The starting design was a helical minibinder of 68 residues, set against the transcriptional regulator MraZ from Salinispora tropica.

Target sequence: MFLGTHTPRLDDKGRLILPAKFRDELAGGVVITKGQERCLYVFPTPEFQHIADQLRAQPMTHKAARAYSRVFFASAHDEVPDKQGRVTIPGHLREYAALDRDLVVIGAHTRVEIWDRVAWESYLAESEDEFADIEEGVLPGL

Starting binder: SSERYRRLKEGLEKLQNGEMSPDDARAYLMDIFAEAAEKDELFDPETQEILEKFLQEIIERLDKEASQ

The two are predicted to dock like this:
Amino acid sequence: MFLGTHTPRLDDKGRLILPAKFRDELAGGVVITKGQERCLYVFPTPEFQHIADQLRAQPMTHKAARAYSRVFFASAHDEVPDKQGRVTIPGHLREYAALDRDLVVIGAHTRVEIWDRVAWESYLAESEDEFADIEEGVLPGL
Amino acid sequence: SSERYRRLKEGLEKLQNGEMSPDDARAYLMDIFAEAAEKDELFDPETQEILEKFLQEIIERLDKEASQ
């Protein structure tokens, strides 16, 4: 289970050190994929394999099976973090998420998410503005 | 479930209308699949049919972008 918010930095080689709280669960390997809102999803390799197994269990045509592969797997990046918990984010994923040096890394229960920090703050500000347009005190606690 | 069918249909319409890029659609489908995997659920035939259309539309859009 992944919880909390962390603010690491990306180095000149496109590497980041995973938050210490997340390292043990991710030490066996990660799969990094394109996420909604132009973030990146980080799955433990066993979790991503479970998703892939559920895809293969779906009834599907021969054509659909090939489309699954091209859609889900062709842009995914797998690696094993190093001993310091460092991962390298490949250029095409950095471009997708518009990552600069300052990142936000959040726990999202079964996955971790990597955001550009400015994009994350803008996303939160939009969410808070929508919430503020509803009366204060109507929705206690998120 | 009928909720997954509605989400897939809505996403496909946005992709066809240009409101969603092919990469945004990958992320959209990843969320739906991760949820289904967490619940160990298979898609019913109608949901599978709409999913296949969605995947094919993504591929067609990606192929168009590559040819430009």
């Amino acid at each position: 289970m992944f919880l909390g918010t962390h603010t690491p930095r990306l180095d000149d080689k496109g590497r980041l050190i995973l938050p210490a709280k997340f390292r043990d669960e991710l030490a066996g390997g990660v799969v990094i994929t394109k996420g909604q809102e132009r973030c990146l999803y980080v799955f433990p390799t066993p979790e991503f394999q479970h998703i892939a197994d559920q895809l293969r269990a779906q009834p599907m045509t021969h054509k659909a099976a090939r489309a699954y592969s091209r859609v889900f797997f062709a842009s995914a990046h797998d690696e094993v973090p190093d001993k310091q918990g460092r991962v390298t984010i490949p250029g095409h994923l950095r471009e997708y998420a518009a990552l600069d040096r300052d990142l936000v890394v959040i726990g999202a229960h079964t996955r971790v998410e990597i955001w550009d920090r400015v994009a994350w703050e803008s996303y939160l500000a939009e969410s808070e503005d929508e919430f503020a347009d509803i009366e204060e005190g109507v929705l206690p606690g998120l | 479930s009928s909720e997954r069918y509605r989400r897939l249909k809505e996403g496909l319409e946005k992709l066809q209308n240009g409101e969603m890029s092919p990469d945004d659609a990958r992320a959209y489908l990843m969320d739906i699949f991760a949820e289904a995997a967490e619940k160990d659920e298979l898609f019913d035939p109608e949901t599978q049919e709409i999913l296949e259309k969605f995947l094919q539309e993504i591929i067609e859009r990606l192929d168009k972008e590559a040819s430009q």

The binder's second helix ran from the target's basic Lys34 and Arg38 across a hydrophobic surface including Tyr41, Phe43 and Phe72. The following loop met target Gln58, and the third helix lay along target Ala64, Ala67, Tyr68, Arg70 and Val71. All structures and binding effects here were computed, not measured, and may be mistaken. Each trial made one or two swaps in the parent, the best design up to that point.

## Trial 1: Ile59

The first swap was isoleucine 59 to aspartate, in the third helix, where isoleucine touched target Ala67, Arg70 and Val71. Carrying it, the binder matched the parent in predicted binding, and the parent stayed. Asp59 gave up Val71 but formed a salt bridge with Arg70, probably an even trade.

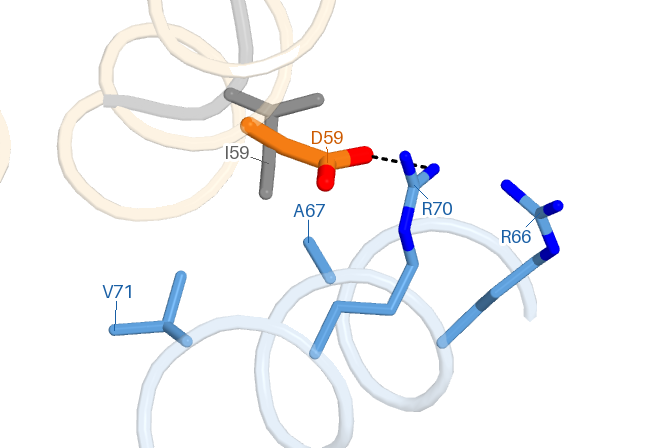
Isoleucine 59 (gray) to aspartate (orange), with target Arg66, Ala67, Arg70 and Val71 in blue. In every panel, a dashed line is a polar contact in that particular model; only those that persist from model to model count as bonds in the text.

## Trial 2: Arg26

Arginine 26 to glutamate reversed a charge in the second helix. The arginine lay near target Lys34, touched Val71 and hydrogen-bonded to the backbone of Arg70 and Val71. With this swap, the binder was predicted to bind better, and it became the parent. Glu26 kept the Val71 contact, formed a salt bridge with Lys34 and hydrogen-bonded to target Ser75. Turning repulsion into attraction likely explained the gain.

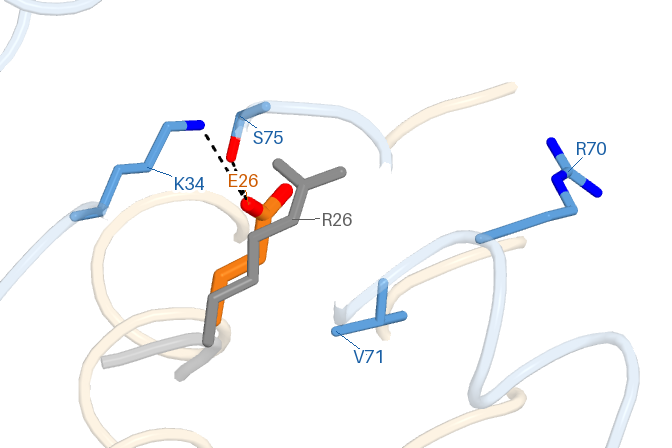
Arginine 26 to glutamate, with target Lys34, Arg70, Val71 and Ser75.

## Trial 3: Met30

Methionine 30 to leucine altered a second-helix residue nestled among target Thr33, Tyr41, Phe43, Phe48 and Phe72. Computed binding was essentially unaltered, so methionine stayed. Leucine reached all of these but Phe48, suggesting that a similarly sized hydrophobic side chain could serve this aromatic pocket.

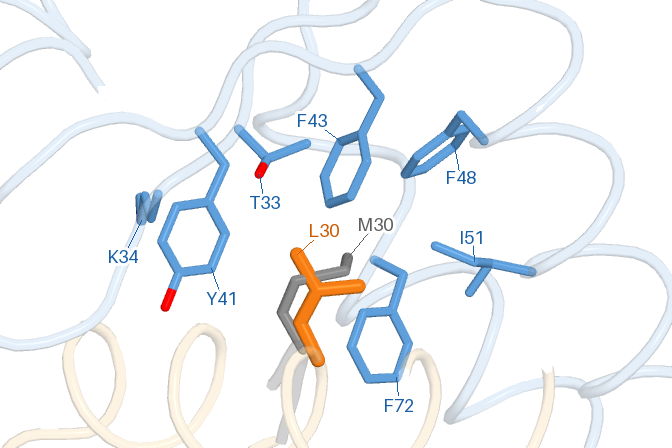
Methionine 30 to leucine, with target Thr33, Tyr41, Phe43, Phe48 and Phe72.

## Trial 4: Leu29 and Gln56

Leucine 29 to phenylalanine came with glutamine 56 to lysine. The old residues only grazed target Val71 and Lys63, respectively. Carrying both swaps, the binder formed a weaker predicted interaction than the parent. Phe29 leaned on Val71, but binder Phe33 lost target Tyr68 and Phe72, and Lys56 put a positive charge beside Lys63. Crowding, repulsion or both could have been responsible.

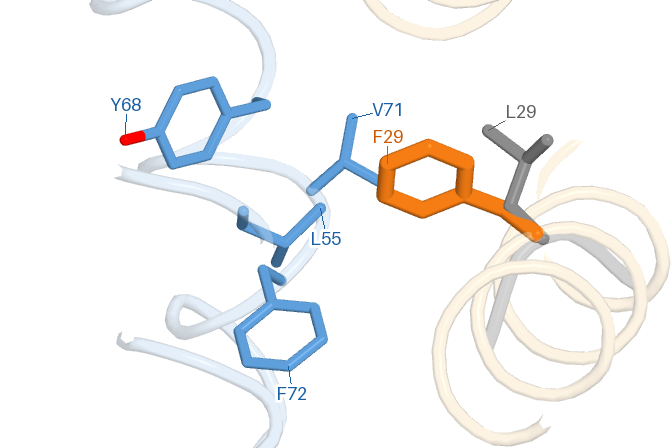
Leucine 29 to phenylalanine, with target Leu55, Tyr68, Val71 and Phe72.

## Trial 5: Ala27 and Leu42

Alanine 27 to tyrosine was paired with leucine 42 to glutamine. The alanine sat against the target strand at Lys34, Gly35 and Gln36, and the loop leucine against target Gln58. With these swaps, the binder was expected to bind far worse. Tyr27 lost Lys34, Gln42 made only glancing contacts, and hydrogen bonds to target Gln36 and Arg38 disappeared. The ring may have wedged the helix away from the strand, though neither swap was tested alone.

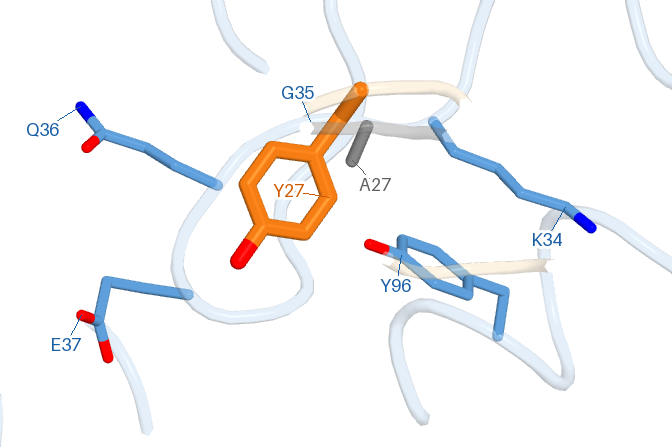
Alanine 27 to tyrosine, with target Lys34, Gly35 and Gln36.

## Trial 6: Ala37

Alanine 37 to threonine changed a residue late in the second helix that touched target Ile51 and Gln54 and made a backbone hydrogen bond to His50. The computed result was weaker binding. Thr37 hydrogen-bonded to Gln54, but binder Phe33 lost target Tyr68 and binder Ile59 lost target Val71. Accommodating the branched side chain perhaps disturbed packing elsewhere.

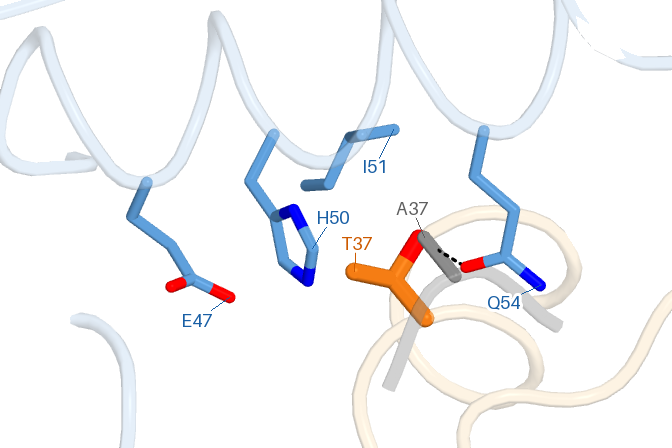
Alanine 37 to threonine, with target His50, Ile51 and Gln54.

## Trial 7: Leu42

Leucine 42 to isoleucine reshaped the loop residue resting on target Gln58. The modelled interaction was about as strong as the parent's, and the swap was not kept. Ile42 only brushed Gln58, so close packing there probably contributed little.

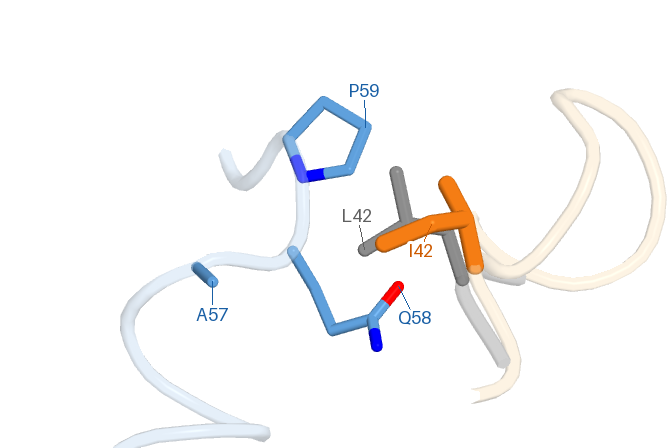
Leucine 42 to isoleucine, with target Ala57, Gln58 and Pro59.

## Trial 8: Ala37

Alanine 37 to serine returned to the site beside target His50, Ile51 and Gln54. With serine, the binder was predicted to bind slightly better, and it became the parent. Ser37 stayed against Ile51 and hydrogen-bonded to His50 and Gln54. It apparently offered these polar neighbours a hydroxyl without the bulk of threonine's methyl group.

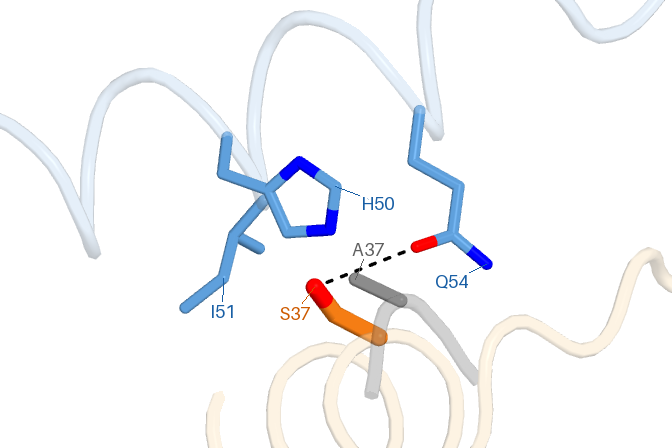
Alanine 37 to serine, with target His50, Ile51 and Gln54.

## Trial 9: Leu55

Leucine 55 to phenylalanine enlarged a residue of the binder's third helix that lay against target Tyr68 and Val71. Computed binding weakened. The ring also reached target Leu55 and Ala67, but binder Met30 lost target Thr33 and binder Phe33 lost target Phe72. Its new contacts seemed to come at the second helix's expense.

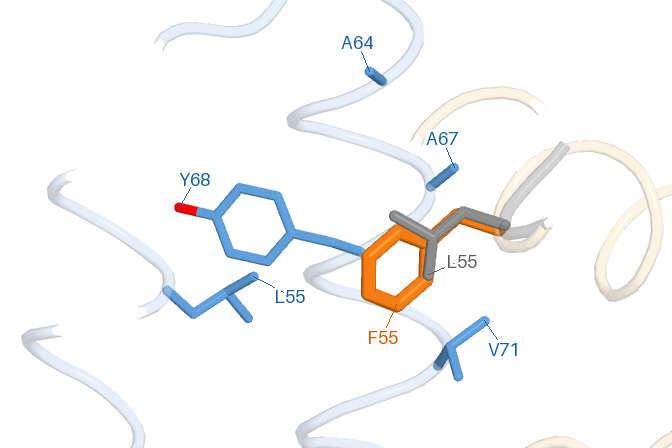
Binder leucine 55 to phenylalanine, with target Leu55, Ala67, Tyr68 and Val71.

## Trial 10: Ala34 and Asp40

Alanine 34 to isoleucine came with aspartate 40 to glycine. The alanine touched target Phe43, while the loop aspartate skimmed target His50 and Gln54. Carrying both, the binder formed a slightly stronger predicted interaction and became the parent. Ile34 reached target Tyr41 as well as Phe43, and Gly40 hardly met the target. Binder Glu41 gained a backbone hydrogen bond to target Gln58, though binder Ser37 lost its bond to Gln54. Fuller hydrophobic packing or a more pliable loop could have helped.

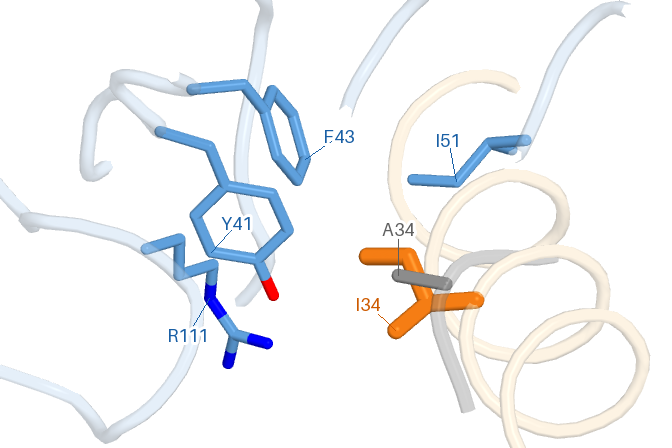
Alanine 34 to isoleucine, with target Tyr41, Phe43, Ile51 and Arg111.

## Trial 11: Ile59

Isoleucine 59 to tyrosine revisited the contact with target Ala67, Arg70 and Val71. With this swap, the binder was expected to bind worse. Like aspartate, tyrosine lost Val71, but it offered no salt bridge in return, which may explain the difference.

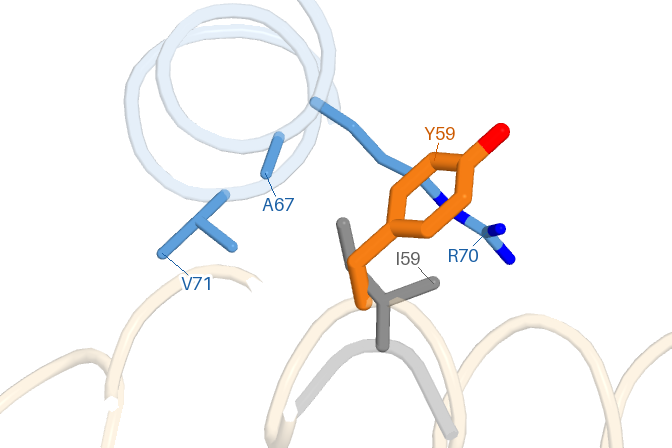
Isoleucine 59 to tyrosine, with target Ala67, Arg70 and Val71.

## Trial 12: Glu52

Glutamate 52 to tyrosine replaced a third-helix residue touching target Ala64. Computed binding was about the same, and glutamate stayed. Tyr52 spread onto target Lys63 and Ala67, while binder Asp63 lost its salt bridge with target Arg70, possibly cancelling any benefit.

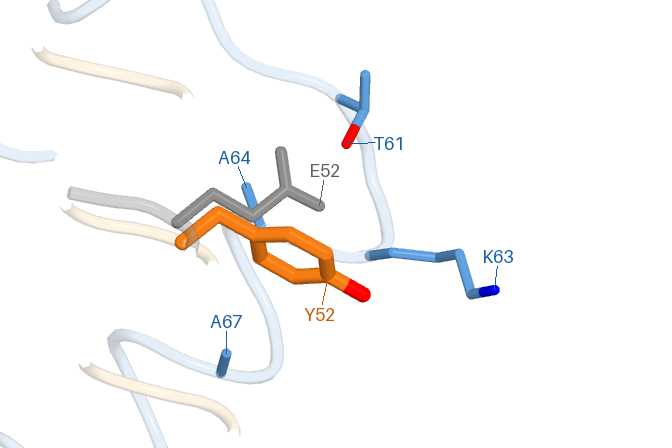
Glutamate 52 to tyrosine, with target Thr61, Lys63, Ala64 and Ala67.

## Trial 13: Ile59

Isoleucine 59 to alanine shortened the side chain facing target Ala67, Arg70 and Val71. The modelled interaction was slightly weaker than the parent's. Ala59 reached only Ala67. The lost packing seemed to cost less than fitting in a bulky tyrosine had.

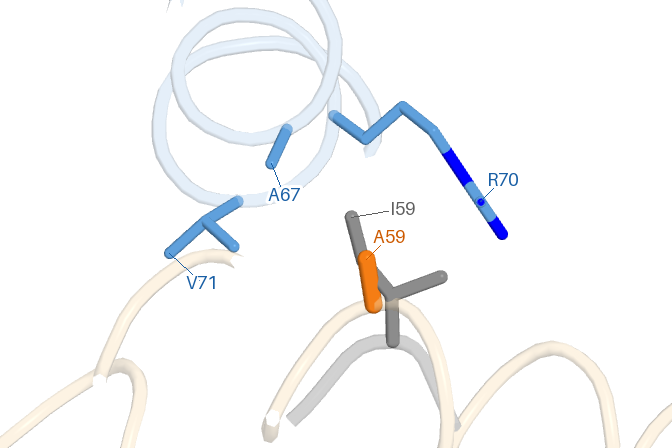
Isoleucine 59 to alanine, with target Ala67, Arg70 and Val71.

## Trial 14: Phe33

Phenylalanine 33 to alanine removed a second-helix ring lying against target Leu55 and Phe72. Without it, the binder was predicted to bind about equally well, and the parent stayed. Ala33 still touched both residues, and binder Met30 regained target Phe48, so small adjustments may have compensated.

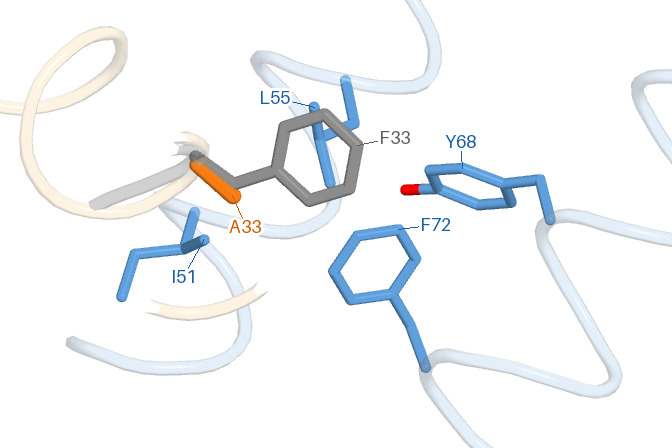
Phenylalanine 33 to alanine, with target Ile51, Leu55, Tyr68 and Phe72.

## Trial 15: Phe33

Phenylalanine 33 to tryptophan put a larger ring at the same contact with target Leu55 and Phe72. The computed outcome was weaker binding. Trp33 kept both and added target Gln58, but binder Ile59 lost target Val71. The site apparently tolerated less bulk more readily than more.

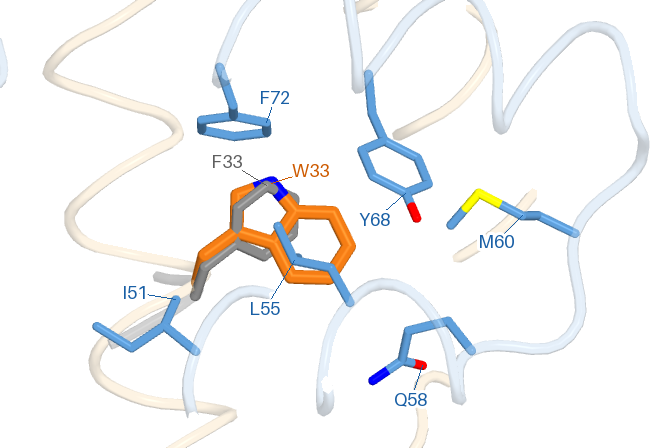
Phenylalanine 33 to tryptophan, with target Leu55, Gln58 and Phe72.

## Trial 16: Ala27

Alanine 27 to histidine changed the residue facing target Lys34, Gly35 and Gln36. Carrying it, the binder formed a far weaker predicted interaction than the parent. His27 and binder Glu26 both lost their packing against Lys34, and binder Ser21 lost its hydrogen bond to target Arg38. This lone swap supported the inference from tyrosine that the strand left no room for a ring.

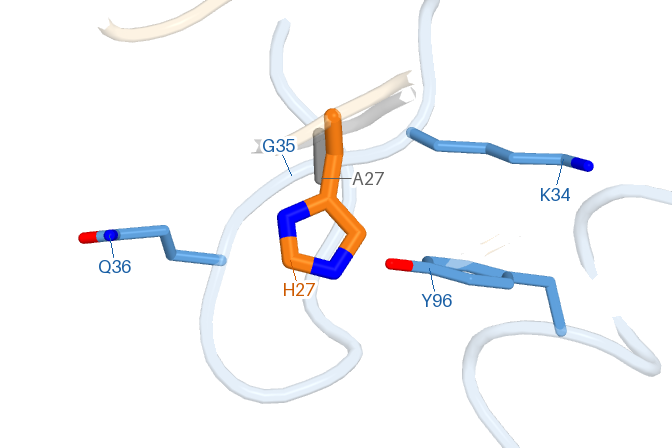
Alanine 27 to histidine, with target Lys34, Gly35, Gln36 and Tyr96.

## Trial 17: Ser37 and Glu41

Serine 37 to isoleucine accompanied glutamate 41 to leucine. The serine touched target Ile51 and Gln54, and the glutamate made a backbone hydrogen bond to target Gln58. With both swaps, the binder was expected to bind worse. Ile37 kept serine's contacts, Leu41 lost the hydrogen bond, and binder Phe33 shifted off target Phe72. Branching at position 37 may have hurt, as with threonine, but the loop swap could also have contributed.

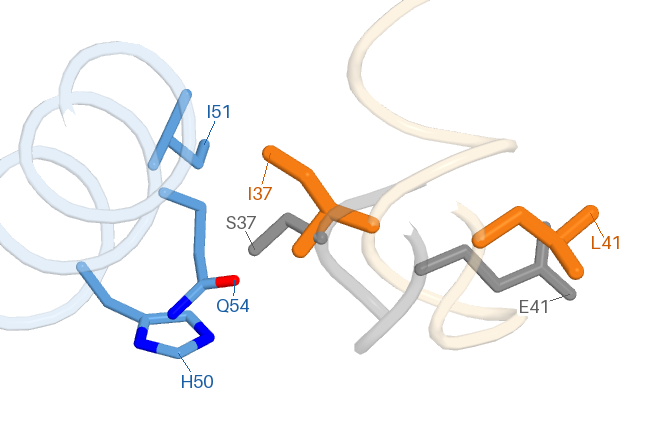
Serine 37 to isoleucine and glutamate 41 to leucine, with target His50, Ile51 and Gln54.

## Trial 18: Gln56

Glutamine 56 to tryptophan enlarged a third-helix residue touching target Lys63. Computed binding was essentially unchanged, and the swap was not kept. Trp56 hydrogen-bonded to the Lys63 backbone and also reached target Arg66 and Ala67. The contacts did not explain the lack of gain.

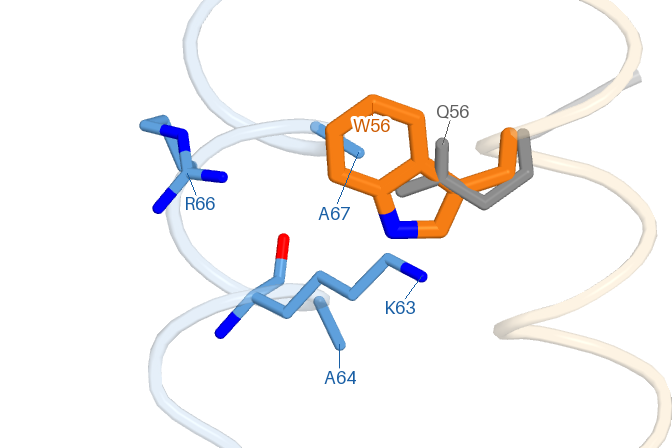
Glutamine 56 to tryptophan, with target Lys63, Ala64, Arg66 and Ala67.

## What the predictions favored

The best design came from trial 10 and was predicted to bind far better than the start. It carried arginine 26 to glutamate, alanine 34 to isoleucine, alanine 37 to serine and aspartate 40 to glycine.

Final binder: SSERYRRLKEGLEKLQNGEMSPDDAEAYLMDIFIEASEKGELFDPETQEILEKFLQEIIERLDKEASQ

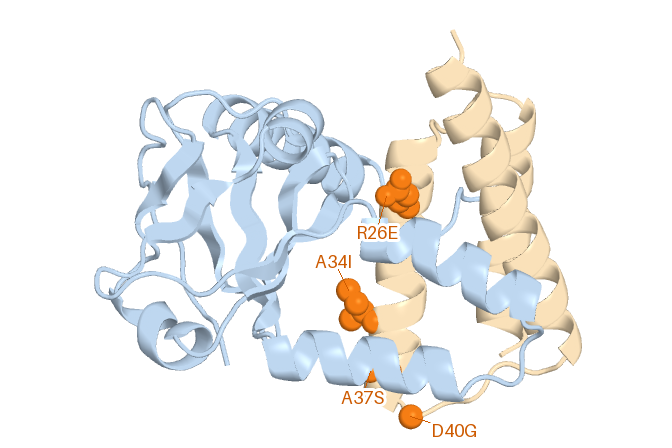
The final complex, with the target pale blue, the binder pale orange and side chains that differ from the start as orange spheres.

The predictions favored an acidic patch facing target Lys34 and Arg38, with binder Glu26 joining the untested Asp23 and Asp24. Beside it, they favored a small residue at binder position 27, where both designs with rings fared far worse. The target's aromatic surface suited methionine or leucine at 30 and phenylalanine or alanine at 33. Isoleucine at 34 with glycine at 40 helped slightly as a pair, and position 37 did best with small, unbranched serine.

On the binder's third helix, the predictions favored aliphatic Leu55 and Ile59 against the target surface around Val71, with aspartate an equal alternative at 59 beside target Arg70. They argued against a positive charge at 26, larger aromatic residues at 27, 33, 55 and 59, and probably branching at 37. Rings at 52 and 56 were tolerated, but their extra contacts brought no predicted gain in binding.